How do you grip a surface that is part greasy, part charged and part bare peptide backbone? That is the problem posed by this site on the addiction module toxin RelE, where a strand runs beside helices and hydrophobic side chains sit among lysines and acids.

The target sequence is: MKYDLKIQKNAKKSLAKISEPFQTKIINKIYALANEPYYNTKKLTGREAYRIRIGSYRVIYEINDNELIILVISIGHRKNIYSR

The starting antibody Fv, our first lead, is: VH: QVHLVQSGAEVKEPGSSVTVSCKASGGFFDLGGFSWVRQAPGQGLEWMGGILPLVDKTTSAQRFQGRVTFTADESTTTVYMDLSSLRSDDTAVYYCAREEILLSEYSPHLYYGFIASWGQGTLVTVSS VL: EIVMTQSPATLSLSSGERATLSCRASRSVSSYLAWYQQKPGQAPRLLIYDASKRATGFSARFAGSGSGTEFTLTISSLQSEDSAIYYCQQAKDWTDKTFGQGTKVEIK

Here is the predicted structure of the unmutated complex.
Amino acid sequence: MKYDLKIQKNAKKSLAKISEPFQTKIINKIYALANEPYYNTKKLTGREAYRIRIGSYRVIYEINDNELIILVISIGHRKNIYSR
Amino acid sequence: QVHLVQSGAEVKEPGSSVTVSCKASGGFFDLGGFSWVRQAPGQGLEWMGGILPLVDKTTSAQRFQGRVTFTADESTTTVYMDLSSLRSDDTAVYYCAREEILLSEYSPHLYYGFIASWGQGTLVTVSS
Amino acid sequence: EIVMTQSPATLSLSSGERATLSCRASRSVSSYLAWYQQKPGQAPRLLIYDASKRATGFSARFAGSGSGTEFTLTISSLQSEDSAIYYCQQAKDWTDKTFGQGTKVEIK
């Protein structure tokens, strides 16, 4: 089962500011969500959202199982991403 | 399978620019990459670079840096190649190409693409 | 930039013979190697991906092998429709996806 992927505008902007090699690693992890959206993920407490980890970085995303769509909401360093 | 249809042939003057469009259909536009490959008459294939529309990230081969721009429009499922400062040795057939991301059965996070689908090609002729 | 070198430049064989095409990388590309077939006036077609996996629509007569820097495409029992130019391409890094210069296969 393959999901379509969407990324919110602010998450794209945040991703563009991340230096290599982490930017590429994050991009690869985002593509992986299309096939296995629940793999090595953690559901966030009090939210209908999930997070995956790439070193010190986090990707926060939502899964719509009815439409088979994954929406990446936020990408950032662990110190900054939870203050949102 | 993603099907790719390119814009028509063009004749250009030296020093000008060209834009080649590539309309994709039959799949998820954002779940793969697009490359551009050119082939001069009687010559081999030359990778120019490409775009990942999902993350709006581009790359270009060193020899084209500063002259080529790749863009994507998700709403029309179309990718574009803009090549500027044209010269006679830019005369070639320009192909857009769809890269399928392969999921390894023992490494589900390993995604990269080989060219699974090619457009029909666009001849760009730069007059001498 | 990883340079891909193919040999021979031209391979001229009789129908039914085995064709062996070589592709060498200037640095290891692991298994991130594809082969494409191109006939005159046509766009290339994906033939082999991931070094050894055959694309849909190609006969089992086509086999890819190798890893690292040395790769081989074998066509068992060459048919007239196999007359084409074959290109290898490395895709180890999405920012550097270079082609070999091609091997032309002709049927005598």

Every structure and effect here is computed, with no binding measured. Numbering runs sequentially along each chain. Antibody residues carry their chain name, VH or VL, and the rest belong to RelE.

Does VH F28→Y with VH Y111→R damage binding? The CDR-H1 phenylalanine rests against RelE's K2 and D4, while the CDR-H3 tyrosine grazes N28. It does: predicted binding suffers badly, and the lead stays. The mutant has no reliable pose, so its contacts cannot tell us which substitution is responsible.

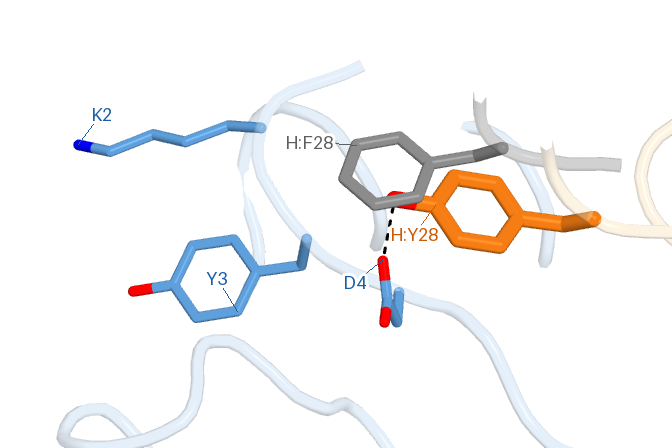
VH F28→Y is shown with the old side chain gray, the new one orange, and RelE's K2, Y3 and D4 blue. In every panel, a dashed line is a polar contact in that particular model; the text goes by what most predictions agree on, which may be fewer bonds.

Is VH L103→V with VH P108→G likely to gain or lose affinity? In CDR-H3, the leucine brushes N35 and the proline has no regular partner. Likely neither: predicted affinity roughly holds, and the lead is unchanged. Neither new residue keeps in touch with RelE, suggesting that these positions contribute little here.

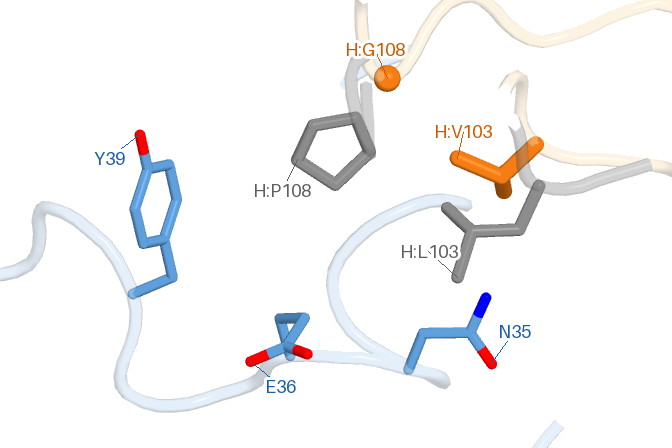
VH L103→V and VH P108→G appear with RelE's N35, E36 and Y39.

Would VH D30→V with VH S104→I raise or lower binding? The CDR-H1 aspartate lies near another negative charge, RelE's D4, and the CDR-H3 serine makes no lasting contact. Raise it, the prediction says, and this becomes the current lead. The valine nestles against L5, while the isoleucine finds no partner. Relief of charge repulsion is the likeliest reason, though the substitutions are not tested separately.

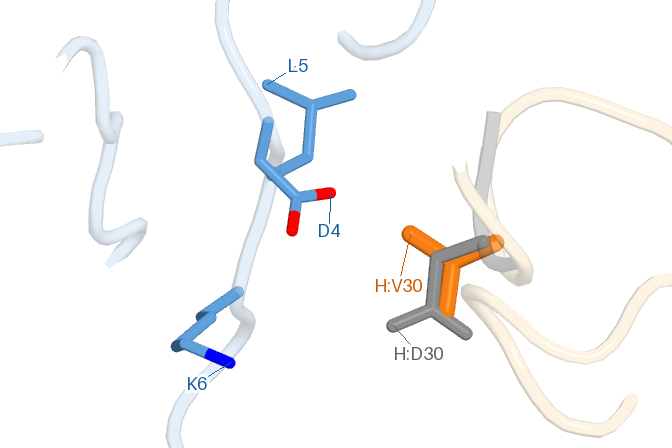
VH D30→V appears with RelE's D4, L5 and K6.

True or false: VH L52→I with VH L110→P binds less tightly than the current lead? The first leucine, in CDR-H2, just reaches Y31, and the second, in CDR-H3, holds nothing on RelE. True: it is predicted to bind far less tightly and is dropped. No dependable pose emerges. A branched isoleucine or a rigid proline might distort its loop, but that is conjecture.

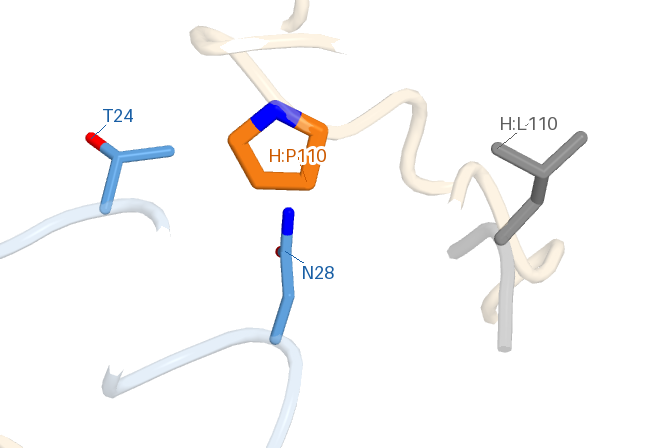
VH L110→P is laid onto the earlier design's pose, with RelE's T24 and N28.

If the antibody carried VH L31→I and VH L54→K, would binding get stronger? The CDR-H1 leucine touches K2, L5 and A34, and the CDR-H2 leucine lies against L5, I7 and Y31. No, it is expected to weaken sharply, so the lead stands. The pose is again uncertain, though putting a lysine's charge into a hydrophobic patch is plausibly costly.

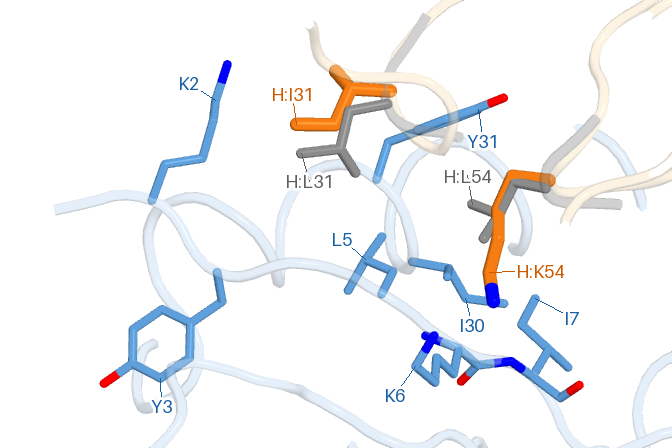
VH L31→I and VH L54→K are overlaid on the earlier pose, with RelE residues including K2, L5, I7 and Y31.

Does combining VH L31→N, VH G32→N and VH V55→I harm binding? The leucine contacts K2, L5 and A34, the neighbouring glycine skims Y31, and the CDR-H2 valine sits on L15 and I27. It does: modelled binding suffers, and the mutant is set aside. VH N31 touches L5 and hydrogen-bonds to the backbone of Y3 and L5, while VH N32 has no steady partner. VH I55 keeps the valine's contacts, but the salt bridge from VH K57 to E20 disappears, a loss that may outweigh the new bonds.

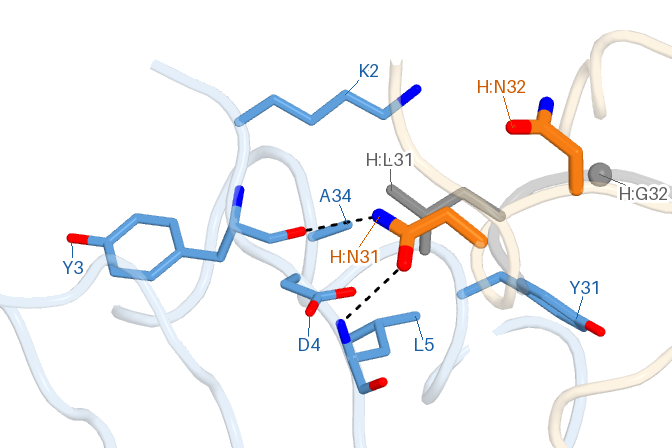
VH L31→N and VH G32→N appear with RelE residues including Y3, L5 and Y31.

Will VH K57→E with VH H109→T gain or lose affinity? The CDR-H2 lysine pairs with E20 and hydrogen-bonds to Q23, while the CDR-H3 histidine lightly touches N28 and Y39. It is predicted to lose a great deal, so we keep the lead. The glutamate only grazes A16 and Q23. The threonine meets K25 and makes a backbone hydrogen bond with N28, apparently too little to offset reversing the charge that faces E20.

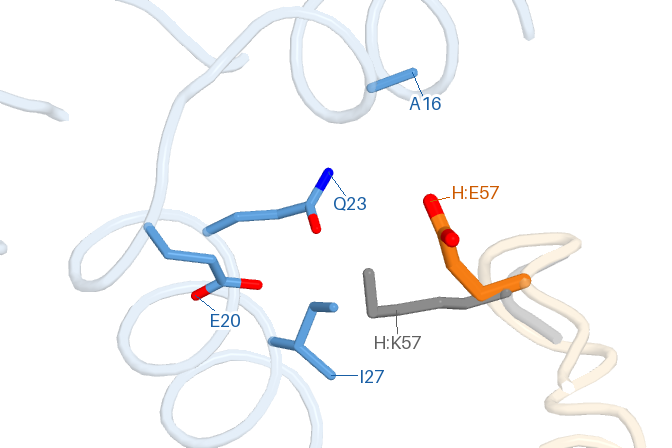
VH K57→E appears with RelE's A16, E20, Q23 and I27.

Would VH V55→I, VH I101→V and VH S107→D together raise or lower binding? The valine covers L15 and I27; in CDR-H3, the isoleucine leans on Y31 and the serine has no stable contact. Lower it, by the prediction, and none is kept. Both hydrophobic replacements retain their partners, and the aspartate finds none. VH K57 settles against I27 and loses its bridge to E20. Both mutants with VH V55→I lose that bridge, hinting that the extra bulk displaces the lysine.

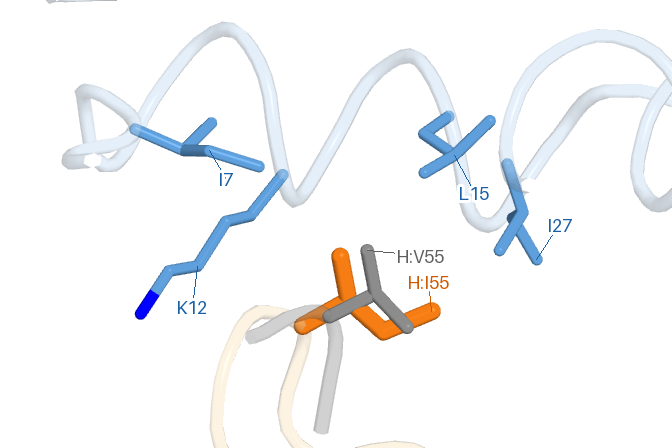
VH V55→I appears with RelE's I7, K12, L15 and I27.

Is it true that VH L54→F with VH L103→D binds less tightly? VH L54 fits against L5, I7 and Y31, while VH L103 has no consistent contact in the current lead. True: computed binding is far weaker, and the lead survives. Yet the phenylalanine adds K6 and I30 to its partners, and new contacts form elsewhere with K29, Y31 and A32. The contacts do not explain the loss, though a crowded ring or an unfavourable new charge might.

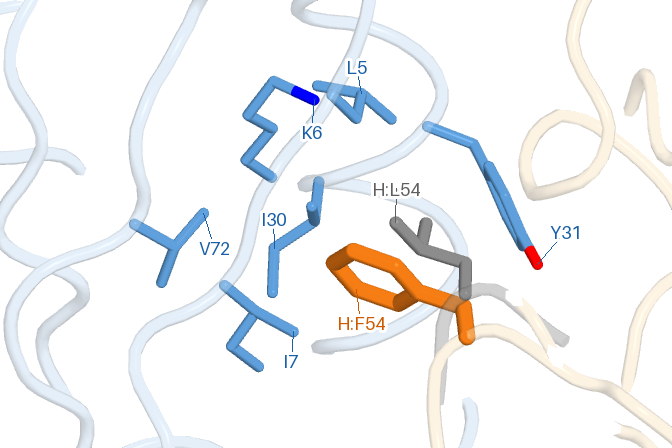
VH L54→F appears with RelE residues including L5, I7, I30 and Y31.

Would binding strengthen with VH G32→M and VH H109→Y? The glycine is barely within reach of Y31, as the histidine is of N28 and Y39. No, it is predicted to weaken greatly, and both are discarded. The methionine makes no lasting contact, and the tyrosine only brushes N28. Such small contact changes leave the drop unexplained.

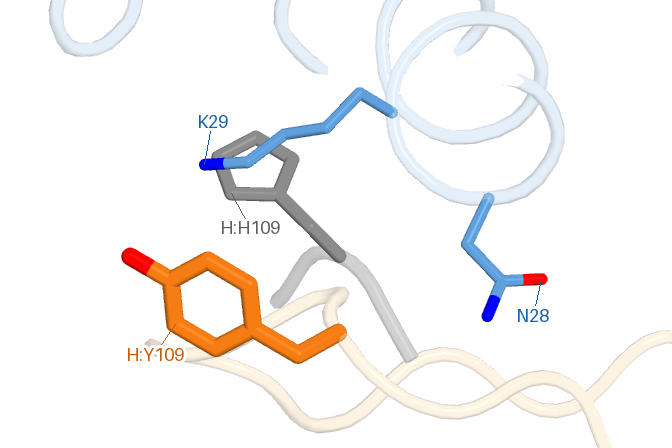
VH H109→Y appears with RelE's N28 and K29, the old binder laid onto the new pose.

Does VH V30→L with VH Y111→D damage binding? In the current lead, the valine presses on L5 and the tyrosine on N28. It does: predicted binding falls, and the lead remains. The leucine merely skims L5 and Y31, and the aspartate hardly reaches N28, so looser packing at either position could be the cause.

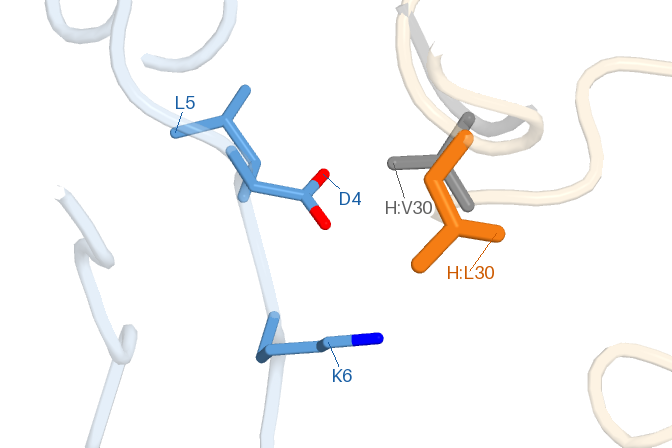
VH V30→L appears with RelE's D4, L5 and K6.

Is a mutant with VH G32→S, VH L52→D and VH I101→V likely to gain or lose affinity? All three original residues meet Y31, the isoleucine firmly and the others faintly. It is expected to lose heavily and goes no further. There is no trustworthy pose to inspect, but changing three neighbours of one aromatic ring, and adding a charge, may spoil its surroundings.

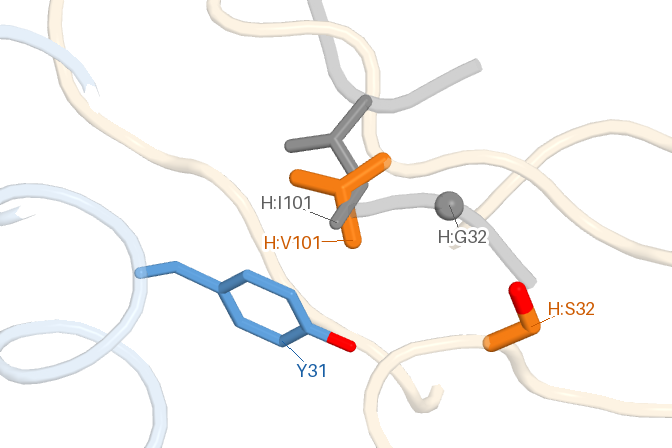
VH I101→V and VH G32→S appear with RelE's Y31.

Should VH L31→H with VH G32→L raise or lower binding? The original leucine contacts K2, L5 and A34, and the glycine grazes Y31. Lower it, by a wide predicted margin, so the lead holds. The histidine hydrogen-bonds to the Y3 backbone but gives up the packing, and the new leucine scarcely touches Y31. That bond may be poor compensation for the lost fit.

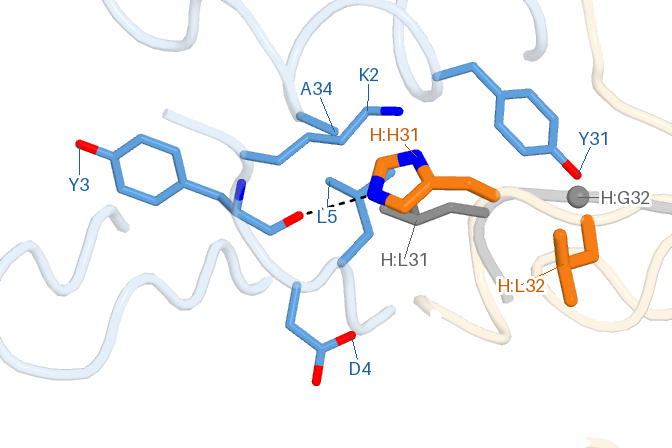
VH L31→H and VH G32→L appear with RelE residues including Y3, L5 and Y31.

True or false: VH V30→T with VH G32→V binds less tightly? The original valine rests on L5, and the glycine brushes Y31. False: modelled binding is roughly equal, and the lead is retained. The threonine hydrogen-bonds to D4 and the L5 backbone, VH V32 touches Y31 only lightly, and VH L54 picks up K6. Polar bonds seem able to replace packing here, and glycine is apparently not essential at VH position 32.

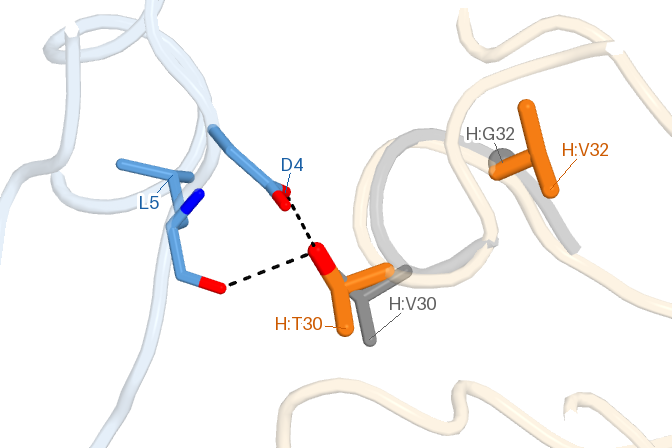
VH V30→T and VH G32→V appear with RelE's D4 and L5.

If the antibody carried VH V30→N, VH L31→N and VH A116→D, would binding get stronger? The valine touches L5, the leucine touches K2, L5 and A34, and the CDR-H3 alanine has no regular partner. Yes, it is predicted to strengthen, and this becomes the current lead. VH N30 hydrogen-bonds to the L5 backbone, while VH N31 bonds to the backbone of Y3 and L5 and lies against M1 and L5. The aspartate stays out of steady contact. Elsewhere, VH F28 gains Y3, VH L54 gains K6, and VH H109 forms a backbone hydrogen bond with N28.

Asparagine's amide can both donate and accept hydrogen bonds, which probably suits the exposed strand. VH L31→N made the same bonds in an earlier, losing mutant, so its companions seem to matter: this time the E20 salt bridge survives. No single substitution can take the credit.

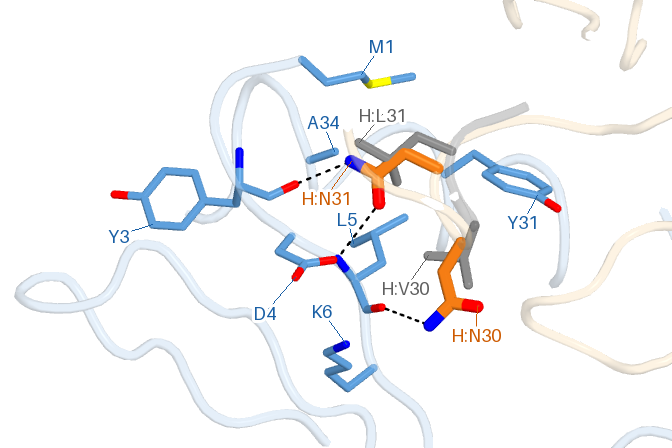
VH L31→N and VH V30→N appear with RelE residues including M1, Y3, D4 and L5.

That mutant is the best design overall, predicted to bind far better than the start. Its net changes are VH D30→N, VH L31→N, VH S104→I and VH A116→D, with VL untouched.

Its sequence is: VH: QVHLVQSGAEVKEPGSSVTVSCKASGGFFNNGGFSWVRQAPGQGLEWMGGILPLVDKTTSAQRFQGRVTFTADESTTTVYMDLSSLRSDDTAVYYCAREEILLIEYSPHLYYGFIDSWGQGTLVTVSS VL: EIVMTQSPATLSLSSGERATLSCRASRSVSSYLAWYQQKPGQAPRLLIYDASKRATGFSARFAGSGSGTEFTLTISSLQSEDSAIYYCQQAKDWTDKTFGQGTKVEIK

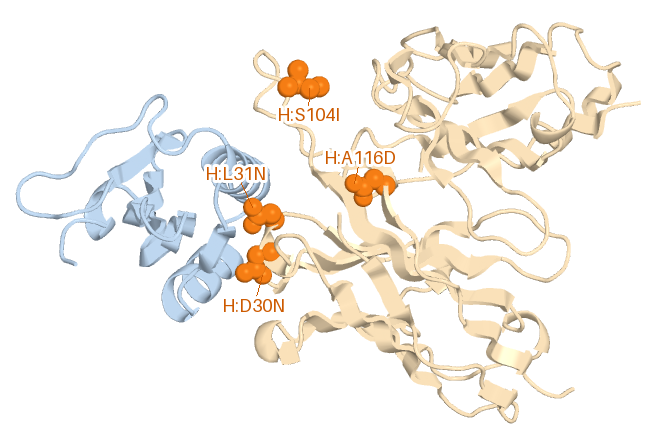
The whole final complex shows RelE in pale blue and the antibody in pale orange, with side chains that differ from the start as orange spheres.

So what does RelE want from a binder? Along the backbone of Y3 and L5, the predictions favor small, neutral hydrogen-bonding side chains, best seen with asparagines at VH positions 30 and 31, flanked by the ring of VH F28. On the hydrophobic patch they favor closely sized aliphatic residues: VH L54 against L5, I7 and Y31, VH V55 against L15 and I27, and VH I101 against Y31. Complementary charges complete the modelled interface, with VH K57 paired to E20 and the framework residue VH E74, never varied, paired to K6.

The cautions are inferences, since every mutant changes several residues. The predictions lean against acids facing D4 or E20, charges at VH positions 52 and 54, and extra bulk at VH positions 54 and 55. They favor matching each part of the surface with its own chemistry over simply adding contacts.